Designing a minibinder against an Acinetobacter DUF2237 protein

A phenylalanine sits on a loop of our target, a DUF2237 domain-containing protein from Acinetobacter, and side chains from three different helices of a 64-residue minibinder gather around it. The structures we will discuss are all predictions, and each outcome comes from comparing computed interfaces, with nothing measured.

Here is the target: MSIHPDPNINRLNVLGEPLSSCCFDPITGYFRNGFCHTATTDLGQHTVCAQMTSEFLNYSQKVGNDLITPFPEAGFPGLKPGDFWCICVTRWVDAYQDGYAPPIKIQACHQAALSYVPLDVLMDYAV

And here is the starting binder: QDLDEIFDKSKDKFFKKSKDVFKKIAKSKSVEDMEKIYIKEMSKYKPSDHDHLMLMYLIELKKK

Predicted starting complex, target first:
Amino acid sequence: MSIHPDPNINRLNVLGEPLSSCCFDPITGYFRNGFCHTATTDLGQHTVCAQMTSEFLNYSQKVGNDLITPFPEAGFPGLKPGDFWCICVTRWVDAYQDGYAPPIKIQACHQAALSYVPLDVLMDYAV
Amino acid sequence: QDLDEIFDKSKDKFFKKSKDVFKKIAKSKSVEDMEKIYIKEMSKYKPSDHDHLMLMYLIELKKK
Repeated sequence: MSIHPDPNINRLNVLGEPLSSCCFDPITGYFRNGFCHTATTDLGQHTVCAQMTSEFLNYSQKVGNDLITPFPEAGFPGLKPGDFWCICVTRWVDAYQDGYAPPIKIQACHQAALSYVPLDVLMDYAV
Repeated sequence: QDLDEIFDKSKDKFFKKSKDVFKKIAKSKSVEDMEKIYIKEMSKYKPSDHDHLMLMYLIELKKK
């Protein structure tokens, strides 16, 4: 991997604890290392470890982030309900506002997500 | 490396709009330049996970 996490961005979760892994199968994260790490180069701020639901997957496809369709050239099998994935925090917020927010693995959500959404909102979706 | 084939078979209308950006990225001589072009061009949009998967795929091809 030639893209690397930014050493100036901490590795803490939204609780102020060491960031837990999100998922290794399918492997997720902006850096494809299984963690919702971020960097200034991560335009989407892939800081929310979300558990896919049918409702969210369909919603996300409609609004421009197709997580269902495989991309085999890039090793992406497509996501199914129950899979975890590091998603863009603003896309999670949009889903929340539209009534489609999926549950989240709170320990695996990067602290940078708090610049976009309050902790108490995220805690309501913690699994 | 069949960029036209990848984009032509995609049903994702948002991803398909990125085709010209990724053709430019594919011509880059280094991974660093690929990332710089991606950030510059995609800052104008709300990039999808398929956009990022495409970048990662092209970076892997460049390493080969």

That phenylalanine is the target's Phe71, and the binder meets it with Ile6, Phe15, His50, Leu53 and Met54. Nearby, the loop leading into the binder's fourth helix lies against target Asn65 and Arg91. Substitutions always refer to the binder, and each design is compared with the parent, the best design so far.

We begin with Leu53Asp, which is predicted to be damaging. Leu53, in the fourth helix, rests against the target's Phe71, Ala74 and Phe76. Aspartate gives that up for a salt bridge with target Arg32, and the pose shifts. An ion pair seems poor compensation for uncovering a hydrophobic patch.

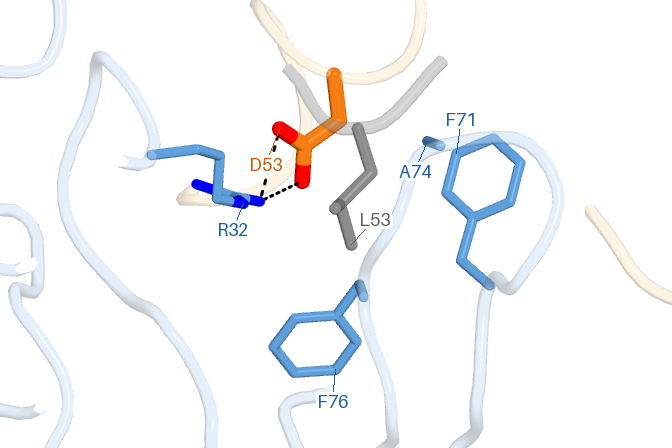
Leu53Asp with target Arg32, Phe71, Ala74 and Phe76, showing the old side chain in gray, the new in orange and target residues in blue. Here and below, any dashes link polar atoms that lie close in one sampled model; some don't hold up in repeat predictions, and the text doesn't count them.

Asp49Leu+Leu55Asn+Lys63Arg gives a large predicted loss. In the parent, Asp49 hydrogen-bonds to target Asn65 and Trp85, while the other two residues, further along the fourth helix, make no consistent contact. The variant cannot be placed on the target with confidence, so we can neither read its contacts nor single out a culprit.

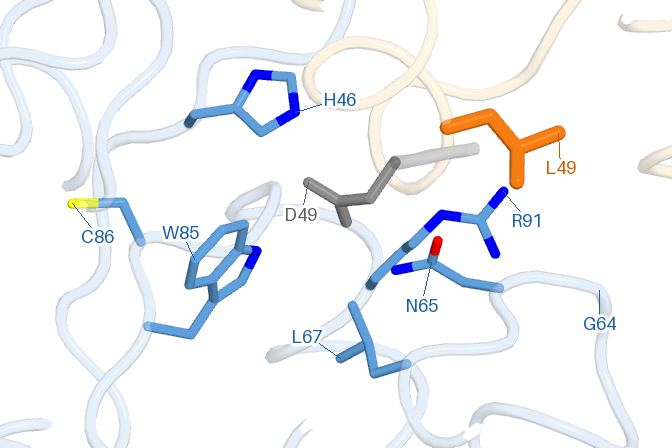
Asp49Leu, with the variant overlaid on the parent's pose, near target Asn65, Leu67 and Trp85.

Met42Arg, in the third helix, is far inferior by the score. Both side chains only graze target Leu43, so the local contacts explain little. Elsewhere, binder Lys9 loses its salt bridge to target Glu73, and binder Lys46 its backbone hydrogen bond to Arg91. Perhaps the methionine supports the binder's own fold.

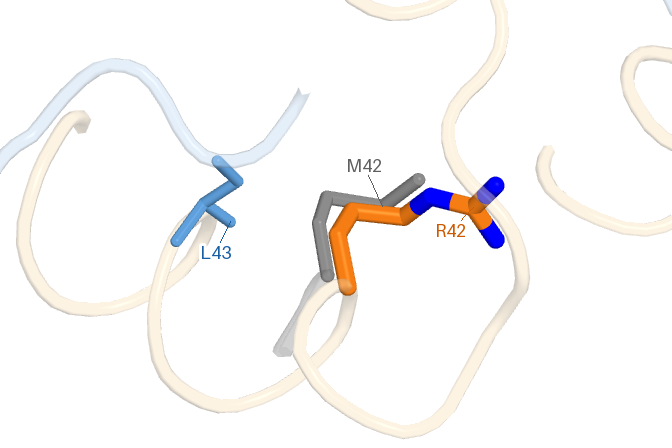
Met42Arg beside target Leu43.

Ile39Thr+Lys46Arg+His52Ala is predicted to be tolerated, with no real change. In the binder's loop, Arg46 keeps the lysine's salt bridge to target Asp94 and adds hydrogen bonds to Thr90, but sits near the like charge of Arg91. Ala52 loses the histidine's hydrogen bond to the target's Tyr30 backbone, and position 39 moves from target Thr41 to Leu43. Gains and losses may cancel, and the parent stays.

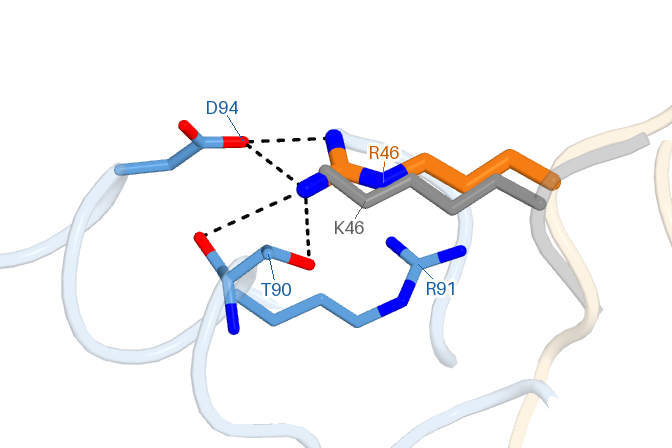
Lys46Arg with target Thr90, Arg91 and Asp94.

Lys63Val comes out level by the score. Near the binder's C-terminus, valine picks up contact with target Met1, where lysine had no steady partner. Touching the very end of the target's chain appears to be worth little.

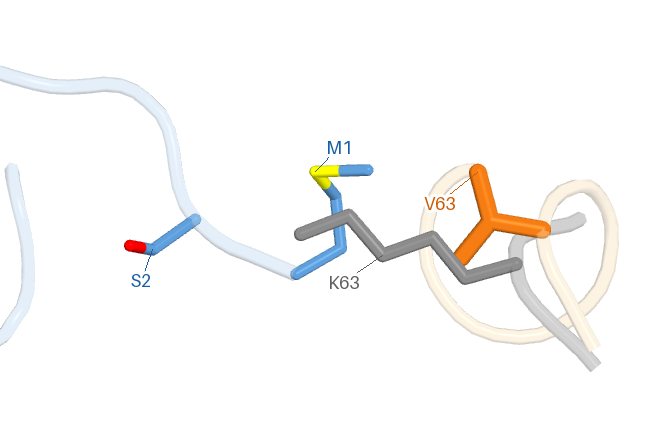
Lys63Val near target Met1 and Ser2.

With Phe14Lys+Asp49His+Leu53Trp we get a predicted loss. His49 keeps a hydrogen bond to target Trp85 and reaches Phe76, while Trp53 spreads across the leucine's old patch and on to Arg32, Gly75 and Trp85. Lys14, in the second helix, leaves target Val63 and Gly64 for Phe71. Two larger rings may crowd each other, as binder Pro47 and Ser48 lose packing, but the lysine could equally be responsible.

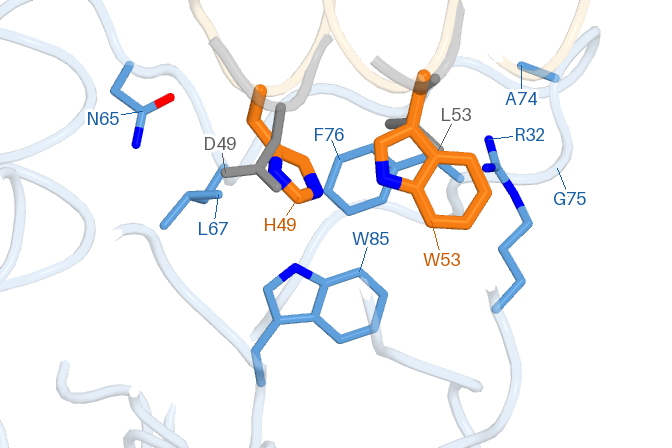
Asp49His+Leu53Trp with target residues including Arg32, Asn65, Phe76 and Trp85.

Ile39Val+Ser48Lys+Met54Tyr is predicted to destabilize the complex. Val39 and Tyr54 keep their predecessors' partners, target Thr41 and Phe71. Lys48 only brushes target Asn65, where serine packed, and brings a positive charge near Arg91. The binder's first helix also loses its hold on Phe71 and Glu73. We cannot divide the blame among the three.

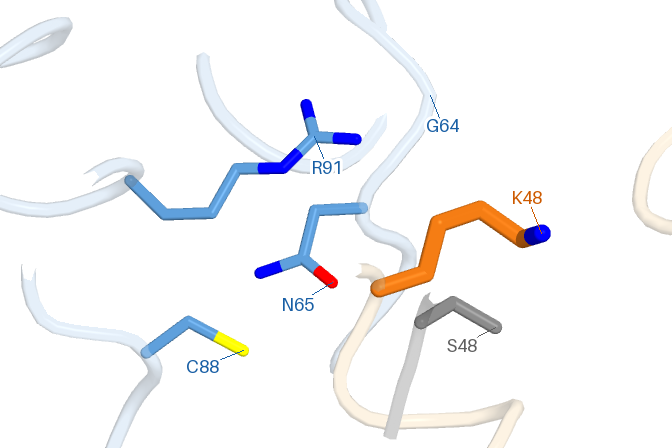
Ser48Lys near target Gly64, Asn65, Cys88 and Arg91.

For Lys9Arg+Asp12Glu+Val31Ile, the prediction is essentially unchanged. Arg9 preserves the salt bridge with target Glu73, Glu12 no longer sits by the like charge of target Asp66, and Ile31 just skims Met1. Relieving that apparent repulsion brings no net benefit in this combination.

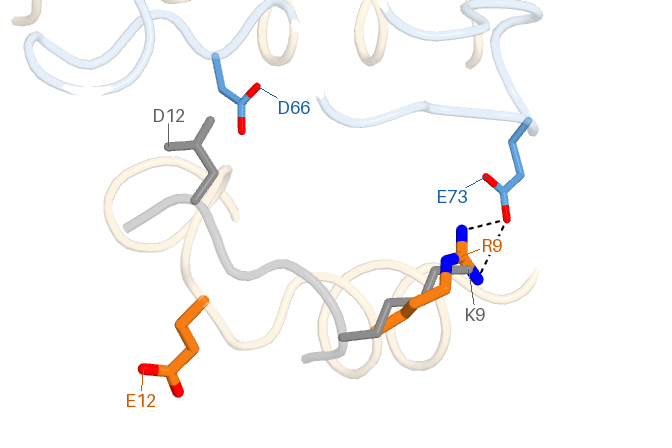
Lys9Arg+Asp12Glu with target Asp66 and Glu73.

Ser48Tyr is predicted to be severely damaging. The ring packs against target Gly64 as well as Asn65, but binder Lys46 loses its backbone hydrogen bond to Arg91, and Lys9 its salt bridge. This substitution comes alone, so it suggests that bulk just ahead of the fourth helix keeps the loop from seating properly.

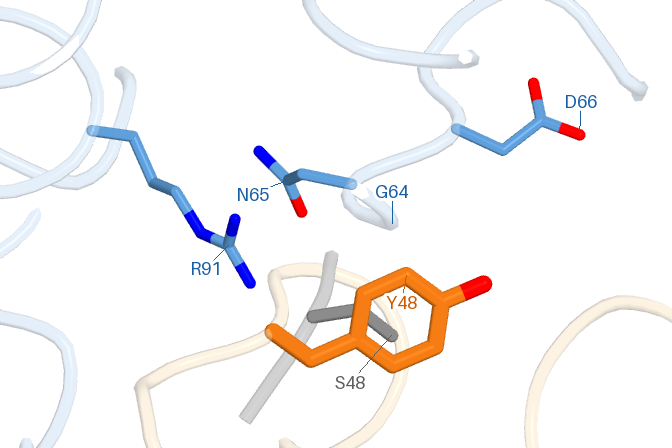
Ser48Tyr with target Gly64, Asn65, Asp66 and Arg91.

Phe14Met is neutral by the score. Methionine lies against target Thr69 and Phe71 instead of Val63 and Gly64, and binder Lys11 takes over Phe71 and Glu73 from Ile6 and Lys9. This part of the binder seems to have more than one comparable arrangement.

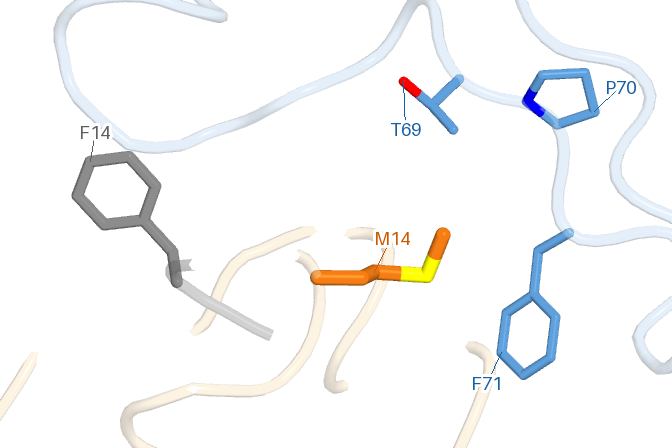
Phe14Met, with the old binder overlaid on the new pose, near target Thr69, Pro70 and Phe71.

Ser43Ile+Asp49Leu+Met56Trp is predicted to be advantageous, and it becomes the parent. Leu49 gives up the aspartate's side-chain hydrogen bonds, keeps the backbone bond to target Asn65, and nestles against Leu67, Phe76 and Trp85. Those hydrophobic neighbors plausibly suit leucine better than a charge. Trp56 leaves target Met1 to lie against Arg32 and Ala74, while binder Ile43, like the serine, hardly reaches target Leu43. The credit belongs to the set. Notice, though, that Asp49Leu also appeared in the design that could not be placed, so that loss probably depended on its companions.

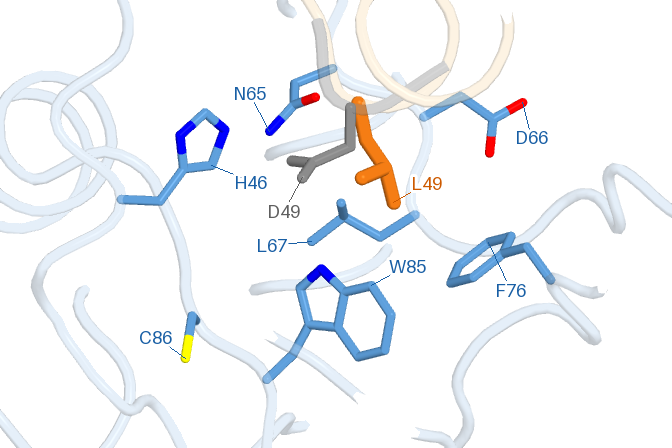
Asp49Leu with target residues including Asn65, Leu67, Phe76 and Trp85.

Ser48Gly brings a predicted gain, and we carry it forward. Glycine makes only glancing contact with target Gly64, Asn65 and Arg91. Elsewhere, binder Glu35 meets target Thr41, and binder His52 moves from target Tyr30 to His46. Taken with the tyrosine and lysine results, this suggests a tight spot where having no side chain, or a more flexible backbone, lets the surroundings settle.

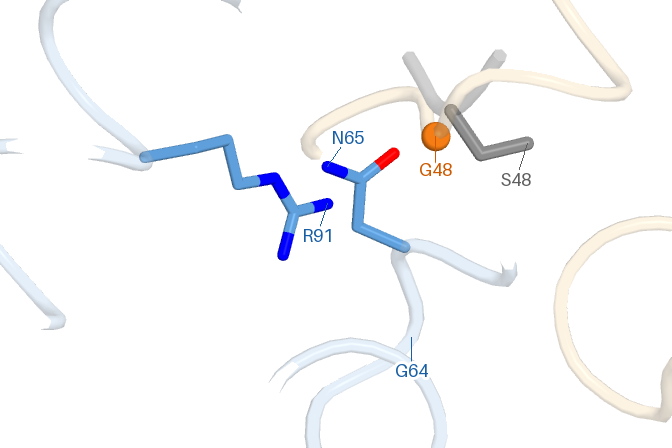
Ser48Gly with target Gly64, Asn65 and Arg91.

Lys46Ala+His52Thr+Tyr57His is predicted to destabilize the complex greatly. Ala46 keeps its backbone bond to target Arg91 but loses the packing there and the salt bridge to Asp94. Thr52 returns to target Tyr30, and His57 adds a hydrogen bond to the Glu73 backbone. The pose shifts, and binder Pro47 and Leu49 lose their backbone hydrogen bonds. Removing the lysine is a plausible cause, although it is not tested alone.

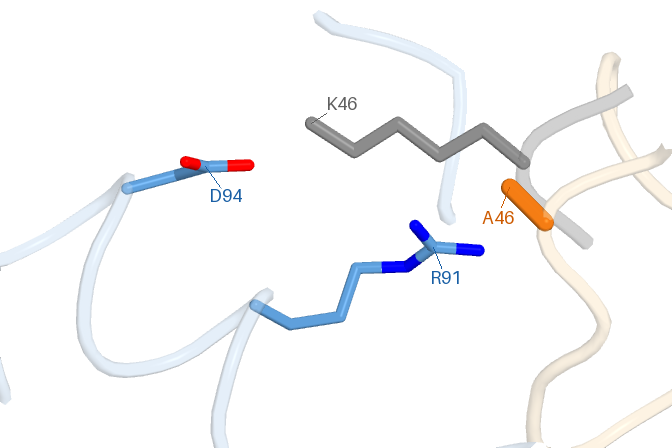
Lys46Ala with target Arg91 and Asp94.

Leu49Phe is predicted to be tolerated, without a clear gain. Phenylalanine has the same partners as leucine, target Leu67, Phe76 and Trp85, and the same backbone bond to Asn65. The pocket apparently accepts either hydrophobic shape, and leucine stays.

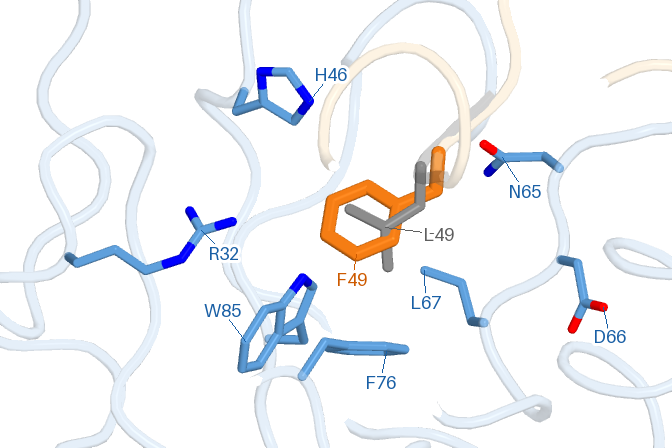
Leu49Phe with target residues including Asn65, Leu67, Phe76 and Trp85.

Ile43Met is inferior by the score. Either binder residue makes only marginal contact with target Leu43, so the effect may be indirect. Along the same third helix, Glu35 and Ile39 both let go of target Thr41, with Ile39 moving to Leu43.

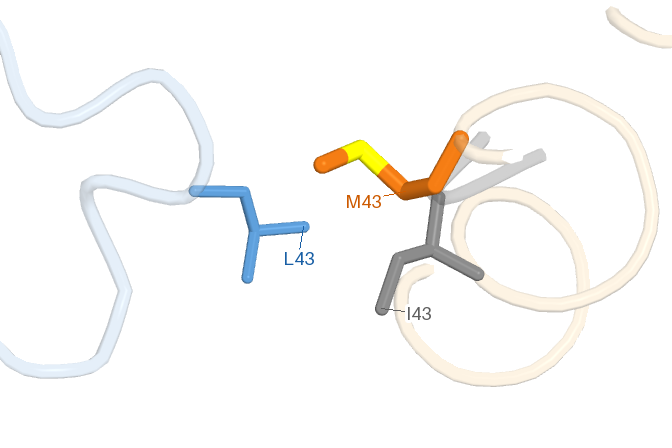
Ile43Met beside target Leu43.

Glu35Ala+Ile59Leu+Lys63Glu produces a large predicted loss. Ala35 touches target Met1 instead of Thr41, and binder Ile39 again leaves Thr41. In this parent, Ile59 and Lys63 both lie against target Ile3; Leu59 keeps that contact, but Glu63 does not. These edges may matter together, though the contacts hardly explain so large a drop.

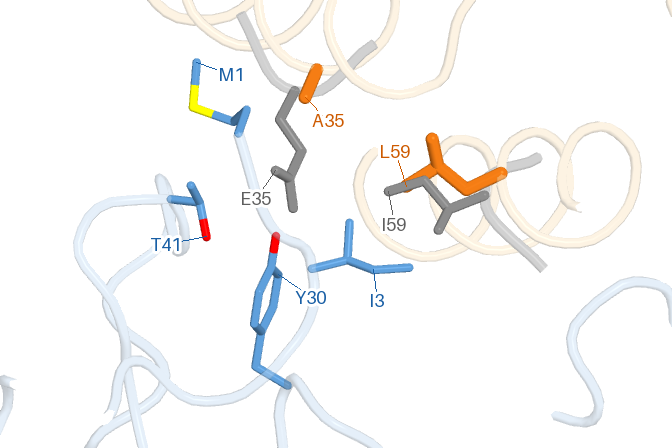
Glu35Ala+Ile59Leu with target Met1, Ile3, Tyr30 and Thr41.

The best design overall is therefore the starting binder with Ser43Ile+Ser48Gly+Asp49Leu+Met56Trp. It is far superior to the start by the score, and its interface is predicted with confidence.

Its sequence is: QDLDEIFDKSKDKFFKKSKDVFKKIAKSKSVEDMEKIYIKEMIKYKPGLHDHLMLWYLIELKKK

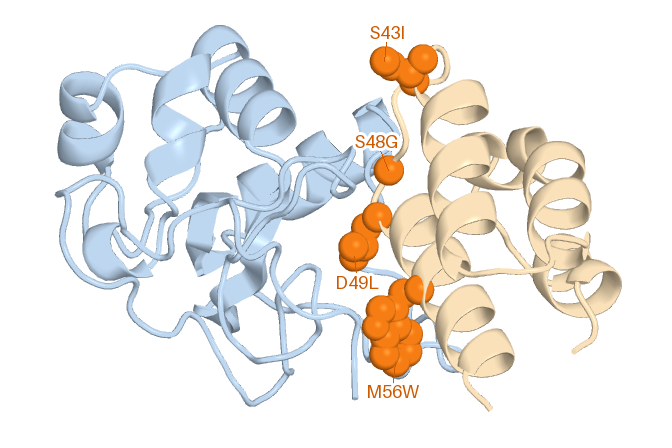
The whole final complex, with the target in pale blue, the binder in pale orange and the side chains that differ from the start as orange spheres.

So what does this target want? The predictions favor a hydrophobic face on the binder's fourth helix: leucine or phenylalanine at 49 against target Leu67, Phe76 and Trp85, and leucine at 53 against Phe71, Ala74 and Phe76, with His50 and Met54 also covering Phe71. Tryptophan at 56 reaches target Arg32 and Ala74, though its own contribution is never isolated. In the preceding loop they favor glycine at 48, backbone hydrogen bonds to target Asn65 and Arg91, and probably a long basic side chain at 46 to pair with Asp94. On the third helix, they prefer methionine to arginine at 42 and isoleucine to methionine at 43, and designs that lose an established contact with target Thr41 tend to fare worse. Positions 9, 12 and 14 look more forgiving of conservative changes.

The predictions argue against bulk at binder position 48, an acid at 53, and trusting a substitution simply because it touches more of the target.